# Reshaping a nanobody against holo-[acyl-carrier-protein] synthase

The starting design is a nanobody (VHH) that lays its CDR3 loop across a largely helical surface of holo-[acyl-carrier-protein] synthase from Bacillota. All structures and binding outcomes here are computer predictions, not measurements.

Target: MYIGTDIIEIQRFEKLTAYESGLCRIFTKQELELTKDLSYAKKLETLAGKFAGKEATVKALGTGFDRNISFKDIEILKNEKGKPILNLHNKAKELSDELAISEYNISISHCSNYAIAMVILT

Starting nanobody: QVQLVESGGSLVQPGGSLRLSCAASGRTDSLYAVGWFRQAPGKEREFVAAINLSSGSTNYADSAKGRFTLSRDNTKNTVYLQMNSLKPDDTAVYYCAASVIFSGPGWREVYFYWGQGTQVTVSS

The predicted pose of the binder on its target:
Amino acid sequence: MYIGTDIIEIQRFEKLTAYESGLCRIFTKQELELTKDLSYAKKLETLAGKFAGKEATVKALGTGFDRNISFKDIEILKNEKGKPILNLHNKAKELSDELAISEYNISISHCSNYAIAMVILT
Amino acid sequence: QVQLVESGGSLVQPGGSLRLSCAASGRTDSLYAVGWFRQAPGKEREFVAAINLSSGSTNYADSAKGRFTLSRDNTKNTVYLQMNSLKPDDTAVYYCAASVIFSGPGWREVYFYWGQGTQVTVSS
Repeated sequence: MYIGTDIIEIQRFEKLTAYESGLCRIFTKQELELTKDLSYAKKLETLAGKFAGKEATVKALGTGFDRNISFKDIEILKNEKGKPILNLHNKAKELSDELAISEYNISISHCSNYAIAMVILT
Repeated sequence: QVQLVESGGSLVQPGGSLRLSCAASGRTDSLYAVGWFRQAPGKEREFVAAINLSSGSTNYADSAKGRFTLSRDNTKNTVYLQMNSLKPDDTAVYYCAASVIFSGPGWREVYFYWGQGTQVTVSS
């Protein structure tokens, strides 16, 4: 069992929106598409939560600072009921398989100022 | 609005030492971390080391641990990378980069400001 958590200040995360291609460096096209109809404030909270989820996933995998895994290799979508669903791709998936991980569990919560994610890999 | 200028790259012999400098100017109060990355010919840019500007915490890639040391001079807005026991495999262009959000130091995608690079060559 592998556990990772992360908390991020939404105001600091918001600084990404000031940079050209900032969000596109971090999020997959599908992740961004899920936010297209949200208000700016709700989009920001949602994406900050996904960012925290990606960092929590890397902590759970225990990769440290290896350059083999990118933010886009860790994709957080949702099912039909709005529950976050964690998908691993490329080098993240390869490491998951090496560790014999078969289930990905993620929970995301936020308030006006912070987003937190918890990832449990089993 | 932030400019990073690297200096100190040179040709050195194996076992030698170099000190790289990264001078930051502009709106440096918005920065959270400064990192060093490197790119050898035909390879992807890889993480070397980073320092959190608030806490002073440092993080190193495995290839740099024990040989490279980060330090900073806040009065000059400058971060230094002291490189000791240099090997031919350390030959690369070294880039200074800065992040504006608090995140793990090895995530190159959160480094939005980059210097032009300084060449380090380790050869006999």

Numbering is sequential along each chain, with no antibody scheme applied. In CDR3, V100, I101, F112 and Y113 cover the target's R12, K15, L16 and Y19, while W107, E109 and V110 gather around target F71. The binder's F47, N59 and P105 meet target F65, and Y32 in CDR1 rests against target R12.

Each mutant is built from and compared with the template, the best design so far.

## 1. S103F, E109W and V110W

The predicted effect of S103F, E109W and V110W on binding is strongly unfavorable. In the template, S103 grazes target E55, E109 lies against target R25 and F71, and V110 meets target F51 and F71. The mutant cannot be placed reliably. Three large aromatics may overcrowd the interface, but their effects are inseparable here.

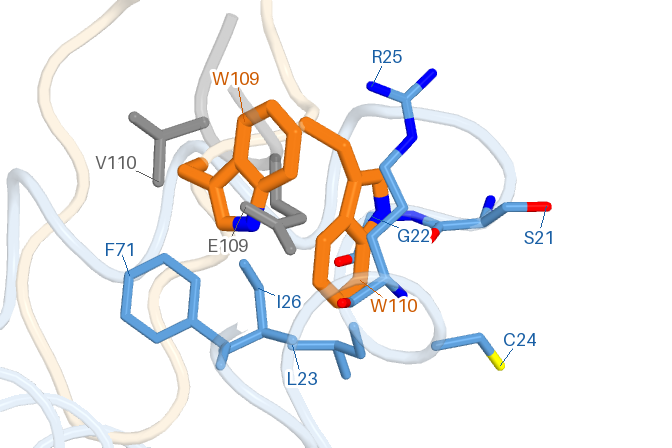
V110W and E109W overlaid on the template's pose near target R25, I26 and F71, with old side chains gray, new ones orange and target residues blue. In every panel, a dashed line is a polar contact in that particular model; the text counts only contacts that most of the models share.

## 2. I101Y, S103Y and Y113M

For I101Y, S103Y and Y113M, the computed verdict is a large loss. I101 normally fits against target R12, L16 and F51, and Y113 hydrogen-bonds to target Y19. No dependable pose emerges. As in mutant 1, position 103 becomes aromatic, although crowding at 101 is also plausible.

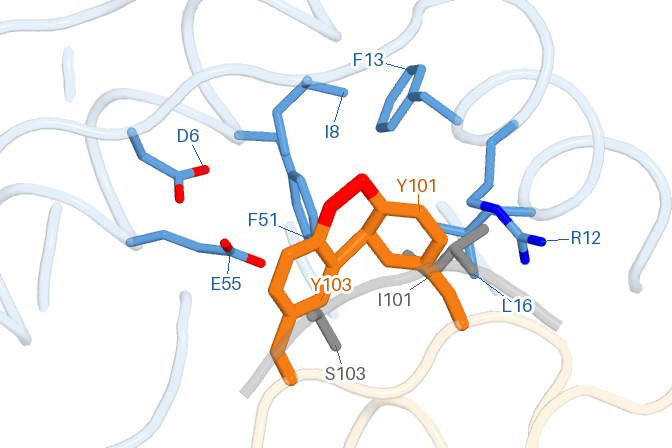
I101Y and S103Y beside target R12, L16, F51 and E55.

## 3. E109V

When E109V enters the template, predicted binding declines sharply. Replacing the glutamate that lies along target R25 and F71 is enough to leave the pose uncertain. Short, branched valine probably lacks the reach, or the negative charge, that suits a site beside arginine.

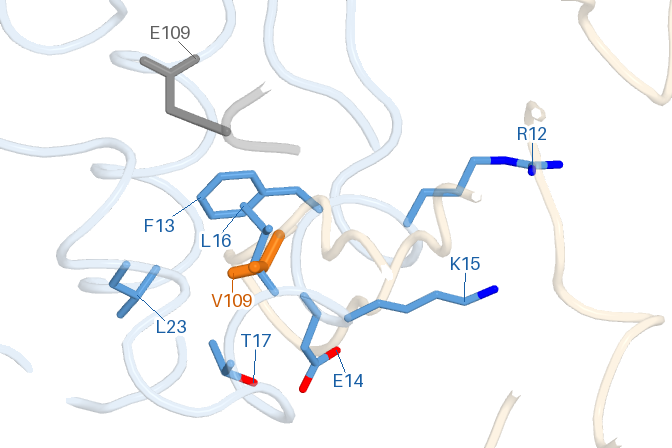
E109V overlaid on the template's pose, with target R12, K15, L16 and L23 drawn.

## 4. Y113L

With Y113L, the nanobody is expected to bind much like the template, which is retained. Leucine gives up both the hydrogen bond and the packing with target Y19, and the binder's Y111 loses its backbone hydrogen bond to target R25. Even a well-placed contact can apparently contribute little.

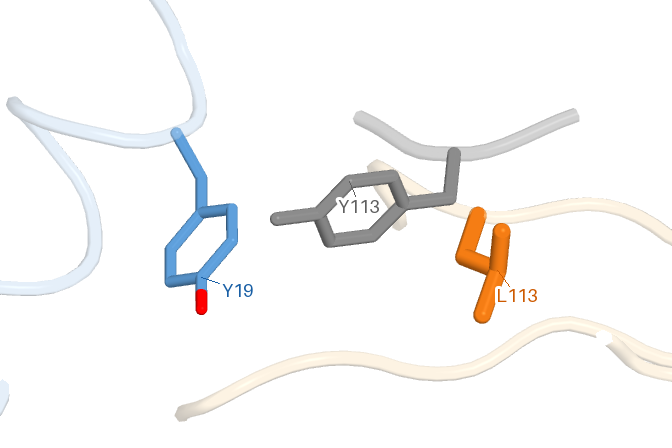
Y113L beside target Y19.

## 5. S30G, Y32W and Y113R

The modelled effect of S30G, Y32W and Y113R is roughly null, so none is kept. In CDR1, G30 gains a backbone hydrogen bond to target R12, and W32 touches that arginine as tyrosine does. R113 lets go of target Y19. These and other shifts in contact may cancel.

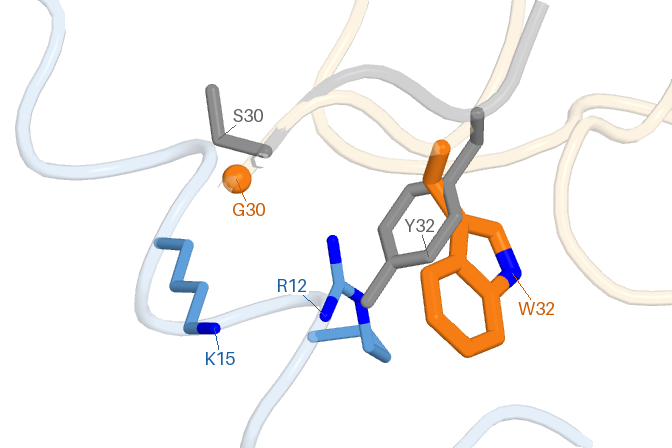
Y32W and S30G near target R12 and K15.

## 6. F112V

The computed verdict on F112V is neutral, and the template stands. Phenylalanine spans target L16, Y19, G22 and R25, whereas valine reaches only Y19. A smaller hydrophobic side chain seems sufficient in this background.

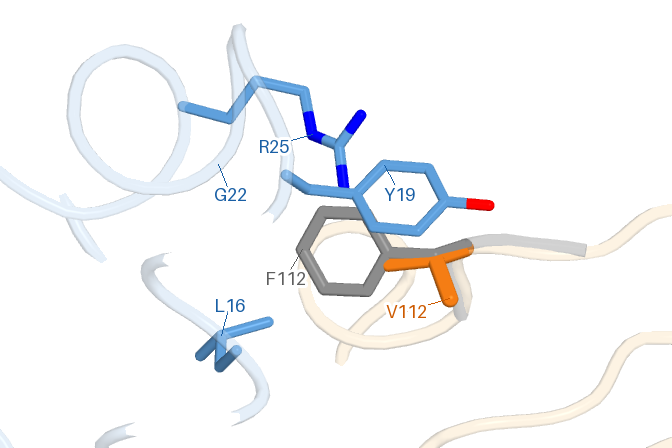
F112V with target L16, Y19, G22 and R25.

## 7. N59Q

When N59Q is introduced into CDR2, predicted binding holds steady, and the substitution is not adopted. Glutamine loses asparagine's contact with target F65, while the binder's E109 gains packing on target S70 and a hydrogen bond to the backbone of target F71. Position 59 appears peripheral.

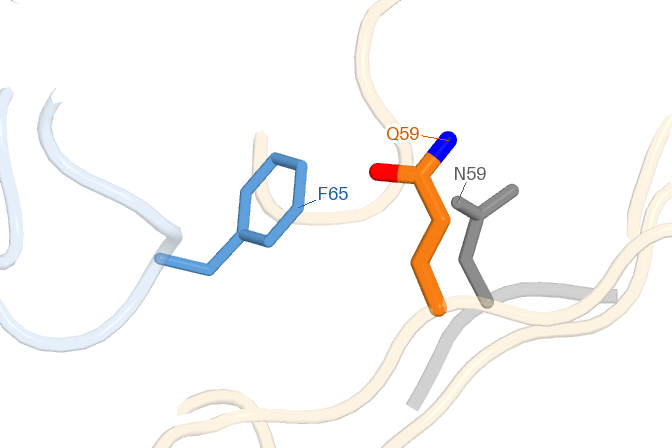
N59Q beside target F65.

## 8. Y32N, P105A and V110I

With Y32N, P105A and V110I, the nanobody is predicted to bind far more tightly, and this mutant becomes the template. N32 still meets target R12, and A105 target F65. I110 keeps target F71 but leaves F51.

The new contacts arise elsewhere: V100 reaches target L16, I101 reaches target I8, and W107 hydrogen-bonds to target E55. Removing proline's ring or enlarging residue 110 may let CDR3 settle better, but no single substitution can be credited.

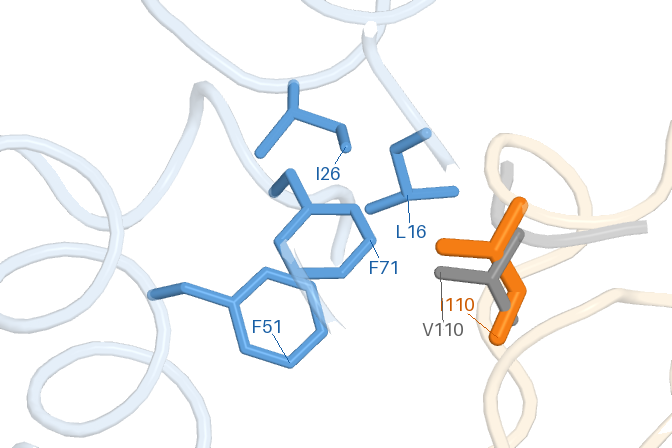
V110I among target L16, I26, F51 and F71.

## 9. G104R, A105P and F112Y

Together, G104R, A105P and F112Y have a strongly unfavorable predicted effect. The template's G104 skims target E55 and F65, A105 touches F65, and F112 covers target Y19, G22 and R25. The mutant has no trustworthy pose. Proline at 105 allows a pose in the starting design, so suspicion falls more on arginine's bulk or tyrosine's added hydroxyl.

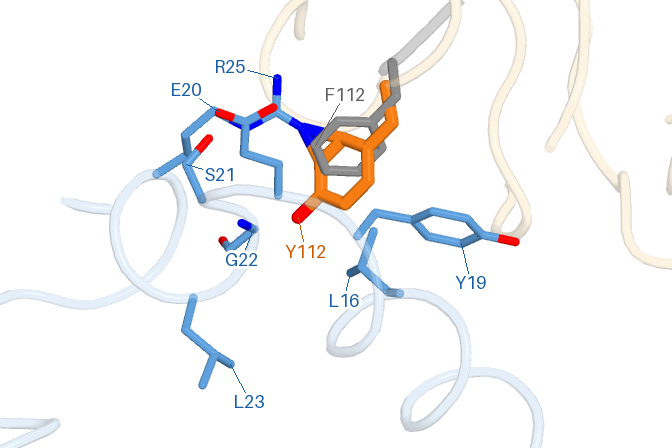
F112Y near target L16, Y19, G22 and R25.

## 10. V100L, F112N and Y113F

For V100L, F112N and Y113F, the modelled verdict is a heavy loss. L100 retains target K15 but loses L16 and Y19. N112 touches only target Y19, and F113, lacking a hydroxyl, cannot hydrogen-bond to it. Mutants 4 and 6 tolerate fewer contacts at 113 and 112, so the cause may be leucine's shape, asparagine's polarity or the accumulated losses on one patch.

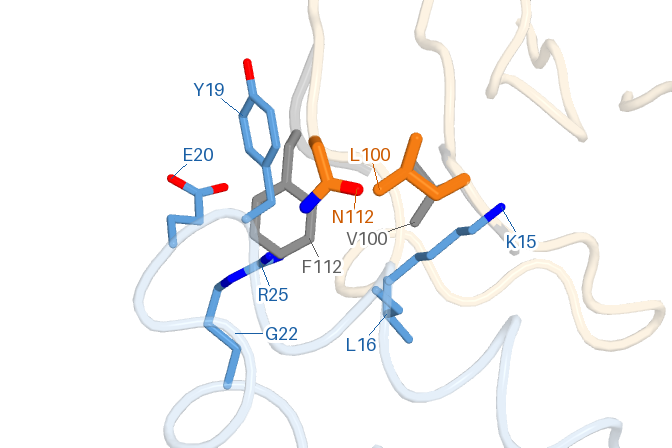
V100L and F112N near target K15, L16, Y19 and R25.

## 11. W107M

When W107M enters the template, predicted binding improves, and the substitution is carried forward. Methionine keeps the packing on target V58, I69, S70 and F71 while giving up tryptophan's hydrogen bond to target E55. A flexible nonpolar chain may fit this patch more easily than a rigid ring system. The framework's contacts also shift: binder E44 gains a hydrogen bond to target N68, though binder E46 approaches the like charge of target D66.

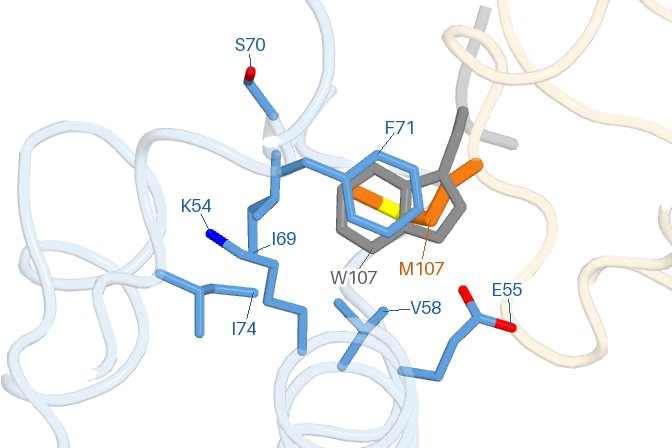
W107M with target E55, V58, I69, S70 and F71.

## 12. F112D

With F112D, the nanobody is expected to bind far more loosely. Aspartate forms a salt bridge with target R25 but abandons phenylalanine's packing on target L16, Y19, G22 and R25. Since valine is tolerated in an earlier template, smaller size alone is an unlikely explanation. The salt bridge probably cannot repay the cost of placing a charge against a nonpolar surface.

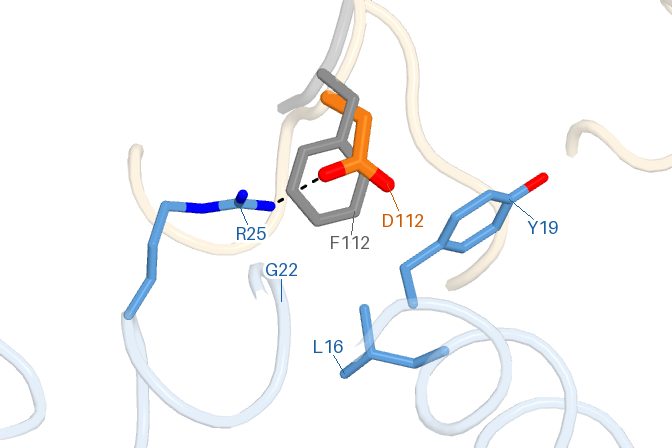
F112D with target L16, Y19, G22 and R25.

## 13. S54N, F102W and R108E

The computed effect of S54N, F102W and R108E is unfavorable. N54 in CDR2 settles against target R12, while the binder's N32 and I101 lose contact with it. Residue 102 only brushes the target before and after, and 108 makes no lasting contact. Rearrangement around target R12 may be responsible, though the charge reversal at 108 could act indirectly.

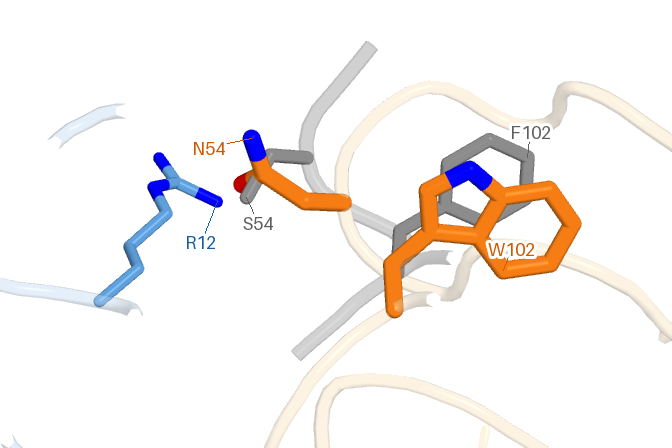
S54N and F102W with target R12.

## 14. N32Y

The predicted verdict on N32Y is a gain, making this mutant the template. Both side chains meet target R12, but tyrosine offers a broad aromatic face that probably suits arginine better. The binder's V100 also gains a backbone hydrogen bond to R12. This reversion suggests that mutant 8 owes its advantage to P105A, V110I or both.

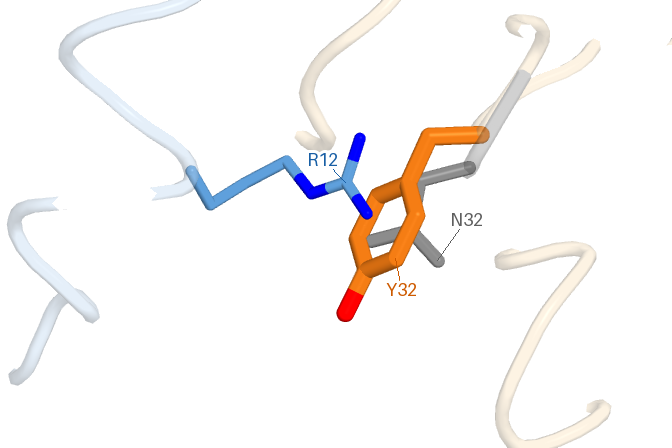
N32Y beside target R12.

## 15. F102Y

When F102Y is introduced, modelled binding is essentially unchanged, so phenylalanine stays. Either ring merely grazes target E55, and the added hydroxyl finds no partner on the target.

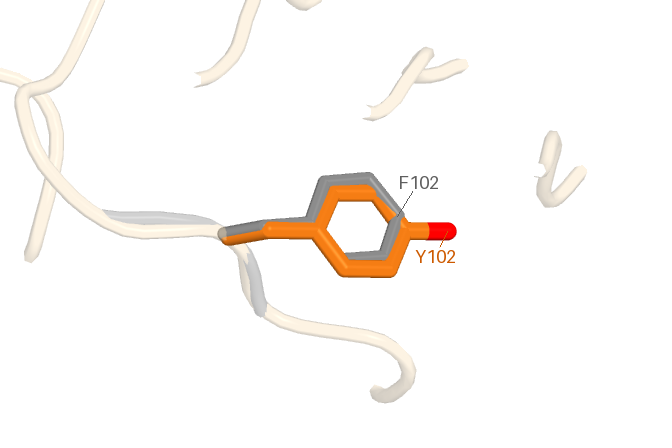
F102Y, with no target residue near enough to draw.

## 16. G104D, A105K and Y111Q

With G104D, A105K and Y111Q, the nanobody is predicted to bind much more weakly. In the template, G104 and A105 make backbone hydrogen bonds to target E55, A105 also touches target V58, and Y111 makes a backbone hydrogen bond to target R25. The mutant cannot be positioned with confidence. Aspartate may repel E55, and lysine may be too long for such a close approach.

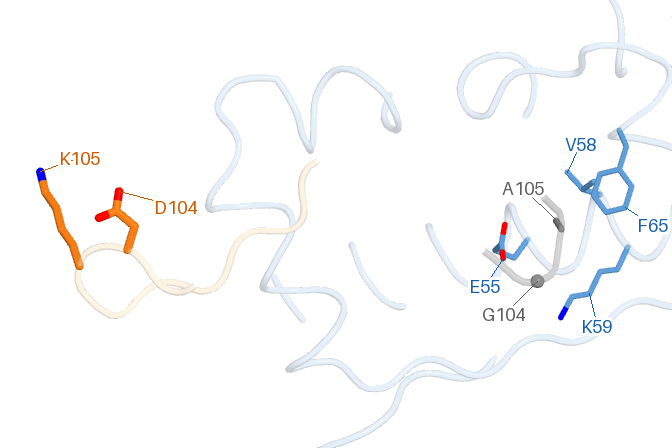
A105K and G104D overlaid on the template's pose near target E55, V58, K59 and F65.

## 17. I101N, A105L and M107D

The predicted effect of I101N, A105L and M107D is severely unfavorable. The template's I101 rests on target R12, L16 and F51, A105 on target E55 and V58, and M107 on the patch around target I69 and F71. No reliable pose remains. Making two hydrophobic contacts polar is a likely cause, and leucine at 105 may add crowding.

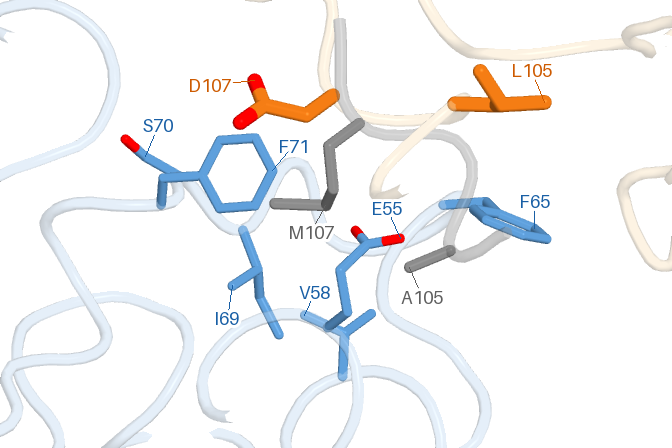
M107D and A105L overlaid on the template's pose near target E55, V58, I69 and F71.

## The final design and what the target favors

The best design is mutant 14, which differs from the start by P105A, W107M and V110I. It has a confidently modelled interface and far better predicted binding than the starting design.

Final nanobody: QVQLVESGGSLVQPGGSLRLSCAASGRTDSLYAVGWFRQAPGKEREFVAAINLSSGSTNYADSAKGRFTLSRDNTKNTVYLQMNSLKPDDTAVYYCAASVIFSGAGMREIYFYWGQGTQVTVSS

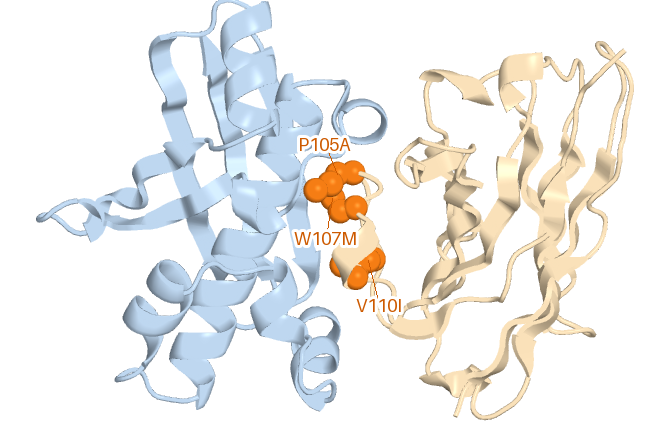
The final complex, with the target pale blue, the binder pale orange and side chains that differ from the start as orange spheres.

The predictions favor a CDR3 with moderately sized hydrophobic side chains: V100 against target K15 and Y19, I101 against target L16 and F51, and M107 and I110 around target F71. Position 112 appears to need nonpolar character more than size. Tyrosine is preferred to asparagine at 32, beside target R12, and glutamate to valine at 109, where it hydrogen-bonds with target R25, S70 and F71.

They also favor small residues at 103 to 105, where serine, glycine and alanine all hydrogen-bond to target E55. Bulk or charge there is best avoided, as are polar residues at 101 and 107, although that evidence comes from combined substitutions. Single substitutions warn directly against valine at 109 and aspartate at 112, while those tried at 59, 102 and 113 make little predicted difference.